The target was archaeal translation initiation factor 1A 1, a small protein that helps the ribosome begin protein synthesis.

Target sequence: MTLADLKKPTSRATPSTEETFTRVRTPRRENNEILATVESLLGANRLRLRCMDGVVRMGRIPGSMKKKTWIREGDVVIVVPWEFQNEKADVIWKYTRPQVDWLERKGYLKG

The starting design was an 88-residue minibinder: QIRFLRYLRRLVKRFMRYIRRYLYYSREARRFLRYLEWLVDDIDELIREIEGGNNLDEEAQREAIRDFVRDFEVIAREYYEYLRRRYQ

The site on the target spanned strand residues L42, G43, R46, M58, R60, K88 and D90, loop residues A44, N45, P62 and W82 to Q85, and helical residues G63 and K66. The binder faced it with its second and third helices. All structures and binding outcomes here were computed, and none was measured. Every substitution was on the binder, and each variant was built on and compared with the best design so far, called the reference.

## Variant 1: F68T

F68T appeared unfavorable to predicted binding. In the reference, F68 on helix 3 only grazed target A44, and with threonine the complex could not be placed reliably. So marginal a contact hardly explained the loss. Threonine is smaller and less suited to a helix, so it may have weakened the binder's own packing. F68 stayed.

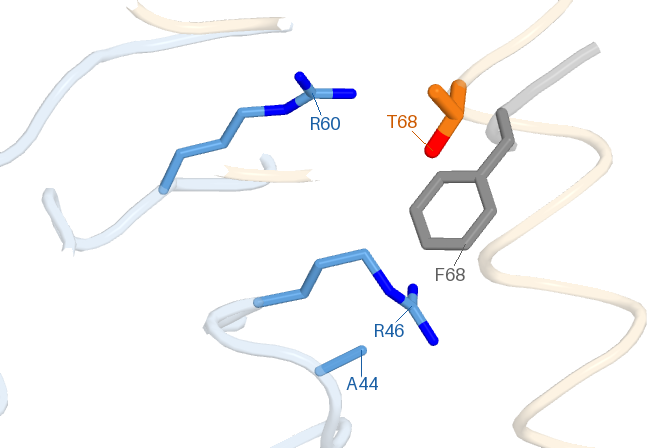
F68T near target A44, R46 and R60, with the old side chain in gray, the new one in orange and target residues in blue. Dashes in these pictures mark polar contacts in a single prediction; the text counts only contacts that most of the models share.

## Variant 2: A64D

With A64D, predicted binding fell far below the reference. A64 on helix 3 had packed against target R46, whereas the aspartate variant had no dependable pose. An acid beside an arginine might look attractive, but a short carboxylate is costly to bury, and this spot probably suited nonpolar contact better. The substitution was dropped.

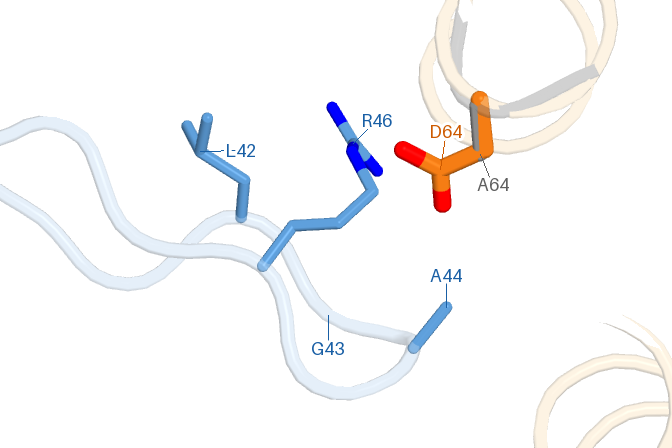
A64D laid onto the reference pose, with target L42, G43, A44 and R46.

## Variant 3: D41Y, D42N, L46I

Against the reference, D41Y, D42N and L46I together were predicted to make a poorer binder. On helix 2, D41 had brushed target R60, D42 had hydrogen-bonded to target N45 and formed a salt bridge with R60, and L46 had packed on target A44. The variant's pose was uncertain. Removing acids near R60 was a plausible cause, though the branched isoleucine could also have contributed. None was kept.

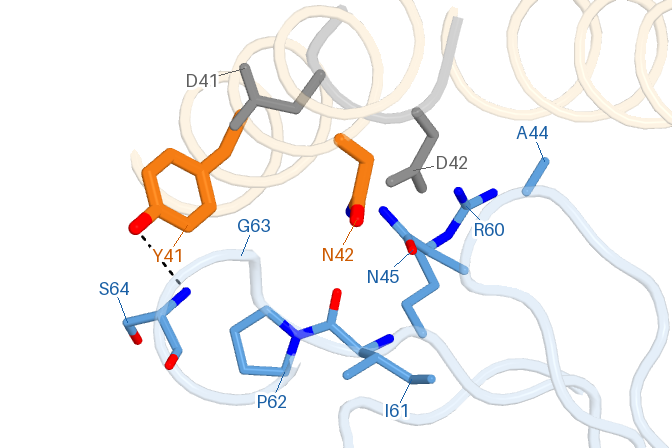
D42N and D41Y, with target A44, N45 and R60 to S64.

## Variant 4: A60V, E63K, R70S

The computed verdict on A60V, E63K and R70S was a loss. All sat at the edge of the interface on helix 3. V60 extended alanine's faint contact with target R46 to L42 and G43, K63 skimmed R46 as the glutamate had, and S70 gave up a light touch on target Q85. These small shifts did not settle the cause, although a lysine near R46 may have been repelled. The reference stood.

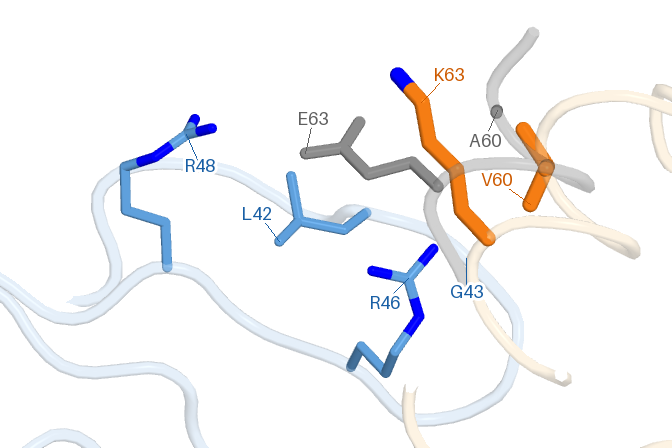
A60V and E63K, with target L42, G43, R46 and R48.

## Variant 5: Y35Q

Y35Q seemed, in the model, to work against binding. Y35 on helix 2 had packed on target W82 and F84, while glutamine held only W82. The backbone hydrogen bond from binder W38 to target R60 also disappeared. A flexible amide probably covered this aromatic patch less well than a broad ring, and tyrosine was retained.

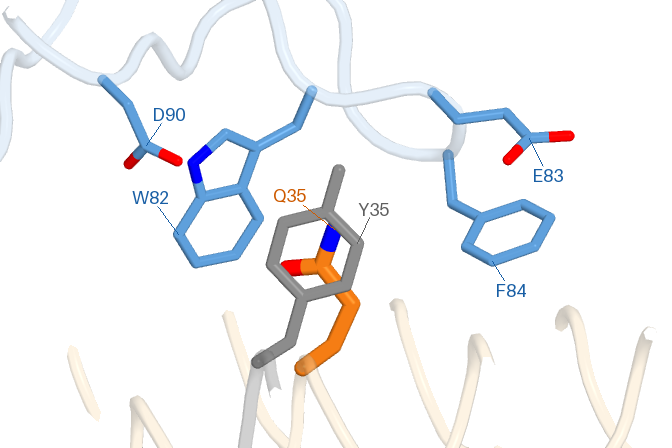
Y35Q, with target W82, E83, F84 and D90.

## Variant 6: I75V

I75V left predicted binding about level with the reference. I75 on helix 3 had packed on target W82 and F84, and the shorter valine made no lasting contact with the target. That packing apparently contributed little, perhaps because binder Y35 covered the same rings. With nothing gained, I75 stayed.

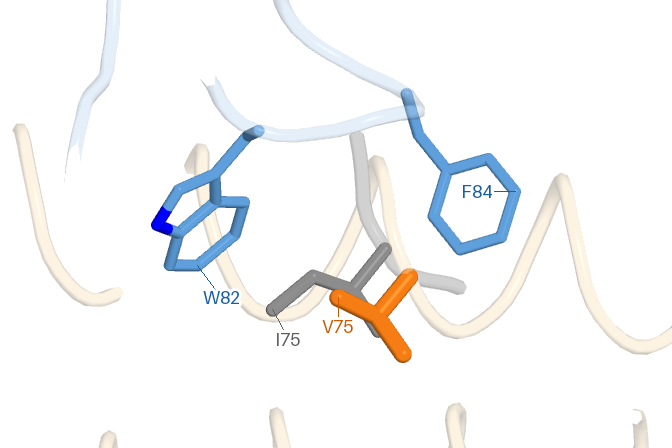
I75V, with target W82 and F84.

## Variant 7: E78D

Relative to the reference, E78D was predicted to give a much poorer binder. E78 on helix 3 had packed on target F84, and with aspartate no reliable pose emerged. The charge was unchanged, so length or helix preference probably mattered. Glutamate can lay its methylenes against a ring, whereas aspartate brings its charge closer in and favors helices less. E78 was kept.

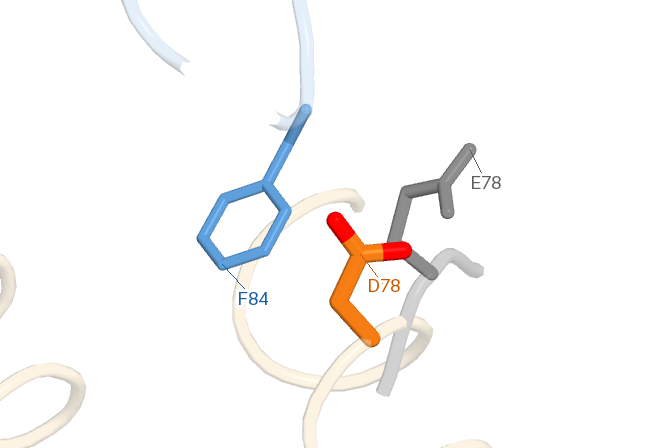
E78D beside target F84.

## Variant 8: A60F, D71E, E78M

A60F, D71E and E78M came out as a large predicted loss. On helix 3, A60 had grazed target R46, and E78 had rested on target F84. D71 had hydrogen-bonded to target Q85 and made both packing contact and a salt bridge with K88. The variant could not be docked with confidence. Added bulk at 60, a displaced carboxylate at 71 or the lost charge at 78 could each have been responsible, and all were discarded.

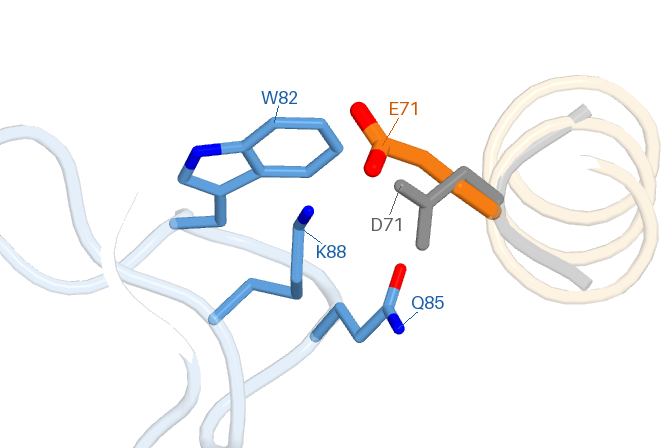
D71E laid onto the reference pose, with target W82, Q85 and K88.

## Variant 9: W38I

W38I appeared to favor binding in the prediction. W38 on helix 2 had packed on target R60 and D90 and made a backbone hydrogen bond to R60. Isoleucine lost that bond and the D90 contact, kept the R60 packing and reached target W82. Elsewhere, binder D67 gained packing on target M58, while binder I75 left W82. A compact hydrophobic side chain may have let the helices seat more comfortably than the bulky indole had. This variant became the reference.

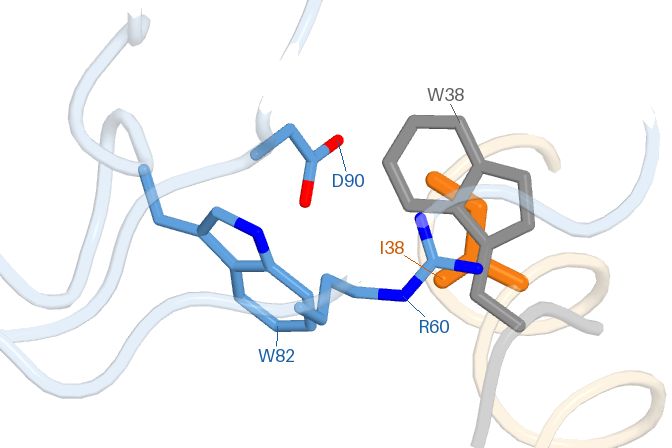
W38I, with target R60, W82 and D90.

## Variant 10: D67A

With D67A, predicted binding went down from the new reference. D67 on helix 3 had formed a salt bridge with target R46 and packed on M58. Alanine preserved only the packing, which suggested that the negative charge was the useful feature on this basic stretch of the target. The substitution was not carried forward.

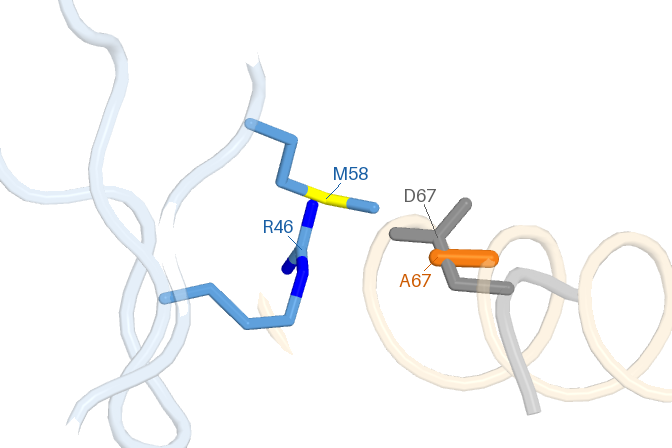
D67A, with target R46 and M58.

## Variant 11: R31K, E49A, A64G

Against the reference, R31K, E49A and A64G were expected to leave a far poorer binder. On helix 2, R31 had packed on target E83 and formed a salt bridge with it, and E49 had lightly touched target A44 and K66. Binder A64 had packed on target R46. No trustworthy pose remained. Glycine was a reasonable suspect because it removes a packing surface and loosens a helix, but its effect was not isolated. The set was dropped.

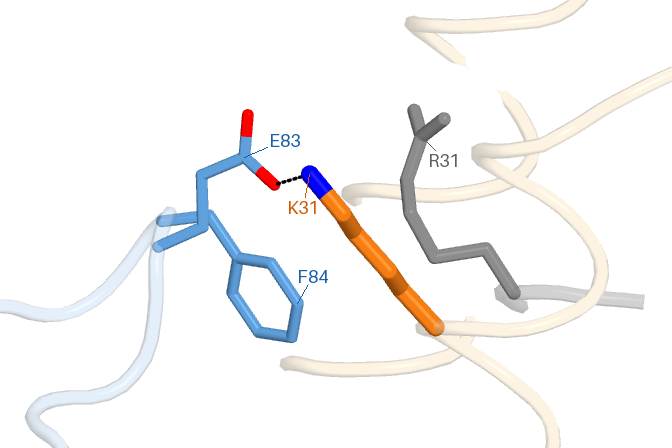
R31K, with target E83 and F84.

## Variant 12: Y35H, E45D, F68L

For Y35H, E45D and F68L, the modelled result was a loss. Binder Y35 had packed on target W82, E83 and F84 and hydrogen-bonded to the E83 backbone, whereas histidine kept only F84. Shortening E45 on helix 2 reduced its salt bridge with target K66 to a faint contact. Neither residue at binder position 68 engaged the target steadily, and binder D67 lost its packing on target M58. Shorter reach at 35 and 45 offered a likely explanation. The reference was unchanged.

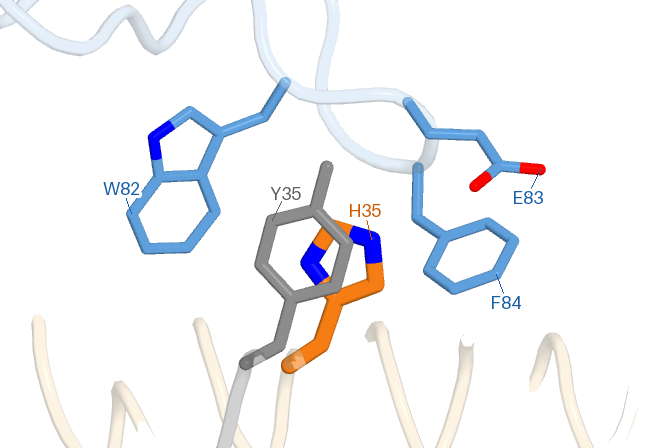
Y35H, with target W82, E83 and F84.

## Variant 13: R31K, A64L

R31K with A64L seemed favorable to predicted binding. K31 kept the salt bridge with target E83 but lost arginine's packing there. Where A64 had met only target R46, leucine spread across L42, G43, A44 and R46.

The surrounding contacts rearranged. Binder D42 moved its salt bridge from target R60 to R46 and gained a hydrogen bond to N45, and binder Y35 gained a backbone hydrogen bond to R60. Binder D67 lost its bridge to R46, and I38 lost target W82. Leucine's wider nonpolar coverage was the likelier source of the gain, although neither substitution was tested alone. Both entered the reference.

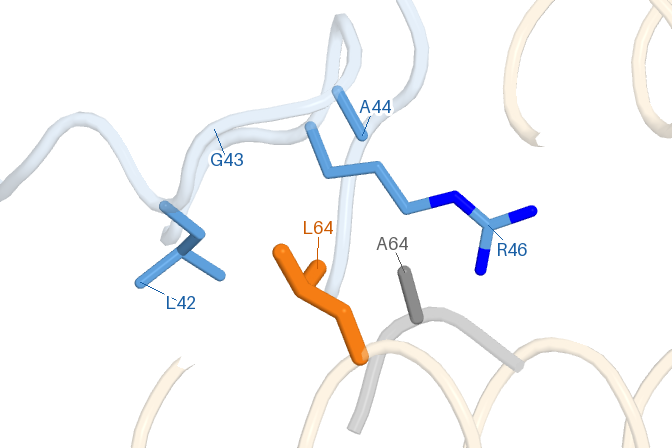
A64L, with target L42, G43, A44 and R46.

## Variant 14: D71T

D71T sent predicted binding sharply down from the reference. D71 had formed salt bridges with target R46 and K88 and packed on W82. Threonine kept the packing and hydrogen-bonded to target Q85, but could not replace the charge pairing. Binder F32, I38 and D42 gained packing, while the hydrogen bonds from binder Y35 to target R60 and from binder D42 to target N45 vanished. The carboxylate between the basic residues was probably an anchor, and D71 was retained.

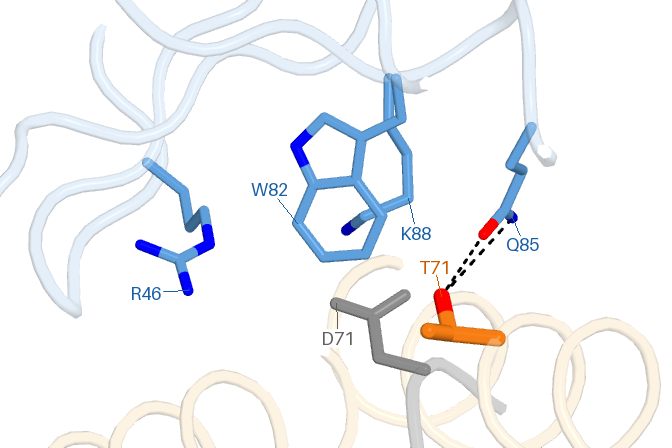
D71T, with target R46, W82, Q85 and K88.

## Variant 15: L56A, E78R

Compared with the reference, L56A and E78R were predicted to weaken the binder. L56, in a binder loop, had skimmed target L42, and alanine lost that contact. R78 still packed on target F84 and added a hydrogen bond to its backbone. Binder F32 and D42 gained packing, but binder Y35, E45 and F68 lost contacts with target R60, N45 and A44, respectively. The new bond evidently did not offset the other changes, and neither substitution was kept.

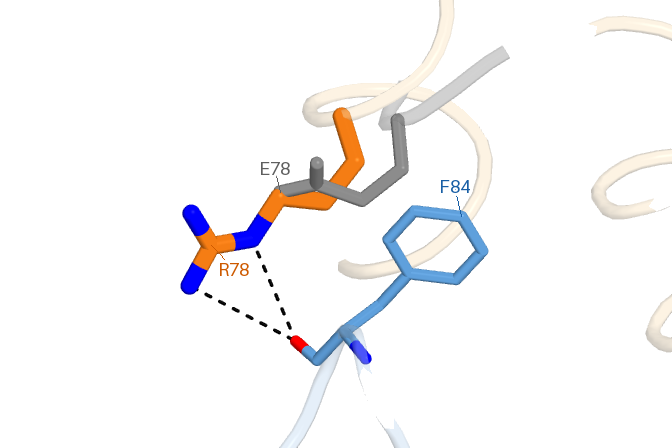
E78R beside target F84.

## Variant 16: K31Q, L64F, E78R

The computed verdict on K31Q, L64F and E78R was a large loss. Q31 traded the salt bridge with target E83 for a hydrogen bond and packing on F84, and R78 packed on F84 as the glutamate had. F64 kept only target A44 from the patch leucine had covered.

The binder shifted, gaining packing around target W82 to F84. Meanwhile binder D42 lost its bonds to target N45 and R46, and Y35 lost its bond to target R60. The rigid ring at 64 may have fitted poorly, though the charge changes could also have moved the pose. The variant was set aside.

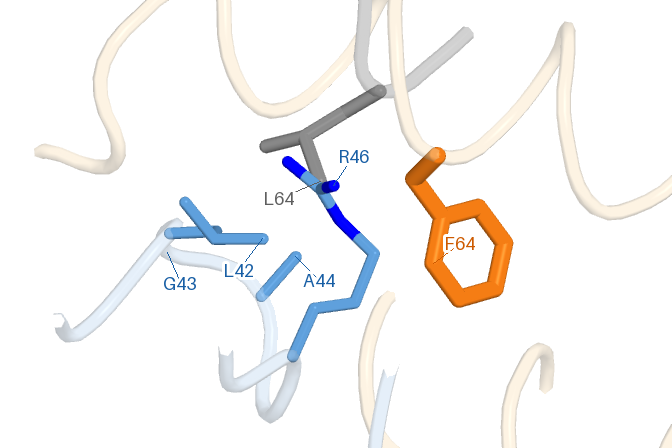
L64F, with target L42, G43, A44 and R46.

## Variant 17: E28M, L56I

E28M with L56I appeared to reduce predicted binding. On helix 2, E28 had made no stable target contact, and methionine merely brushed target F84. I56 lightly touched target G43 as well as L42. Contacts were gained elsewhere, including a salt bridge from binder E63 to target R48, but the Y35, E45 and F68 contacts lost in variant 15 went again. The faint local changes did not explain the result, and the reference stayed.

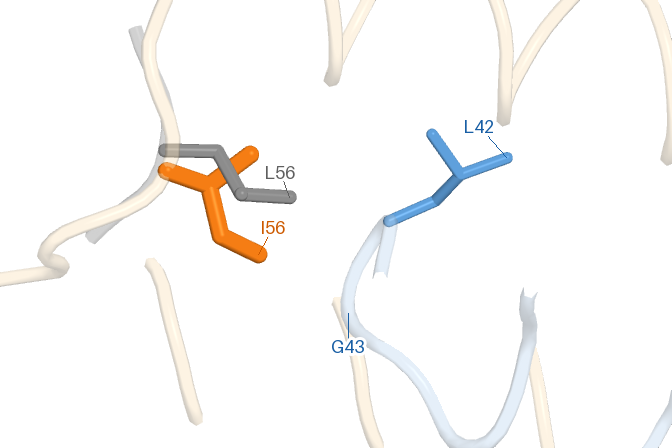
L56I, with target L42 and G43.

## Variant 18: S26Y, D67E, R70E

With S26Y, D67E and R70E, predicted binding rose above the reference. Binder loop position 26 stayed clear of the target with either residue. E67 kept the packing on target M58 and added a salt bridge with K88. R70 had made no persistent contact, but E70 also paired with K88. Binder D71 gained packing on K88 and binder E49 on target G43, while binder F68 left target A44. Surrounding the lysine with acids probably drove the gain, although individual contributions were not separated. All three were carried forward.

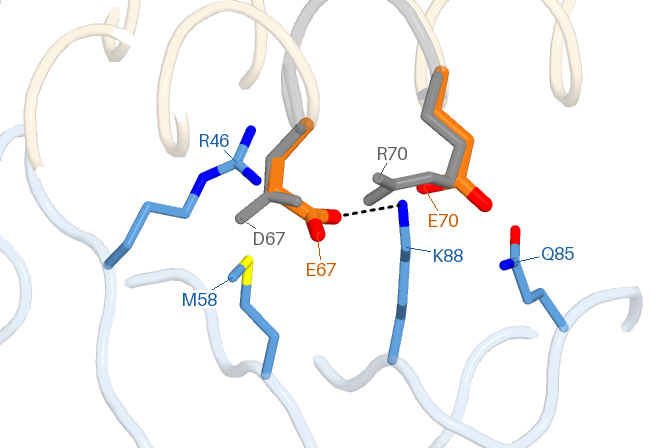
D67E and R70E, with target R46, M58, Q85 and K88.

## Variant 19: Y35R, D42Y, L64I

Against the reference, Y35R, D42Y and L64I were predicted to make a far poorer binder. Y35 had packed on target W82 and F84 and hydrogen-bonded with R60 and the E83 backbone. D42 had engaged target N45 and R46, and L64 had packed on target G43 and R46. The variant found no convincing pose. It removed a ring, an acid and leucine's shape at once, so no single cause could be assigned, and it was discarded.

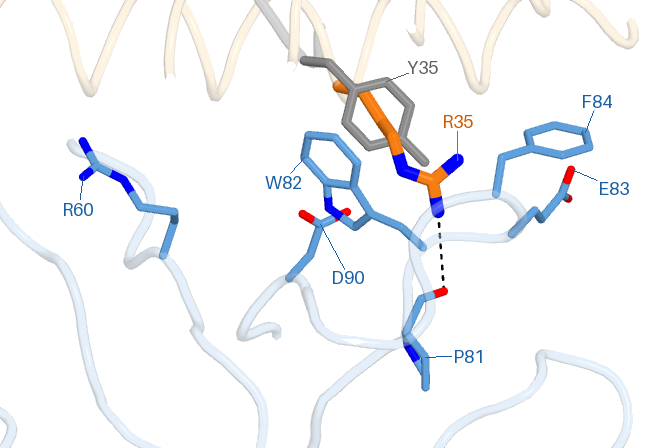
Y35R, with target R60, P81 to F84 and D90.

## The resulting design

The best design was variant 18, which carried S26Y, R31K, W38I, A64L, D67E and R70E. Its predicted binding was far better than that of the start, and its modelled interface was confident.

Final sequence: QIRFLRYLRRLVKRFMRYIRRYLYYYREARKFLRYLEILVDDIDELIREIEGGNNLDEEAQRELIREFVEDFEVIAREYYEYLRRRYQ

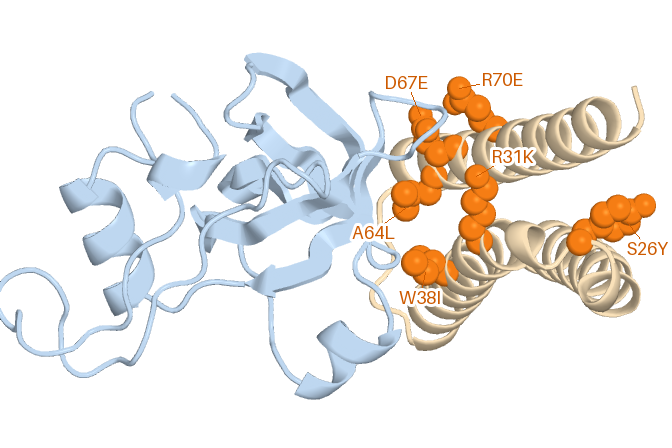
The final complex, with the target in pale blue, the binder in pale orange and side chains that differ from the start as orange spheres.

## What the target wanted

The predictions favored acids facing the target's basic residues. Binder D71, bridging target R46 and K88, had the clearest support, followed by an acid at 67. Binder E70 at target K88, D42 at N45 and R46, and E45 at K66 fitted the same pattern, but were changed only in groups. Opposite target E83, binder K31 supplied the matching positive charge.

The favored packing depended on shape as well as size. It used tyrosine at binder position 35 on target W82 and F84, isoleucine at 38 on R60 and P62, and glutamate at 78 on F84. Leucine at 64, against target G43 and R46, was part of a predicted gain, while every variant with aspartate, glycine, phenylalanine or isoleucine there fared far worse. Binder position 75 tolerated valine, and Y26 had no demonstrated role.

The predictions argued against neutralizing binder positions 67 or 71, putting an acid at 64, shortening E78, trading Y35 for a smaller polar residue and replacing F68 with threonine. Extra contacts at the edge of the site did not rescue variants that lost central ones.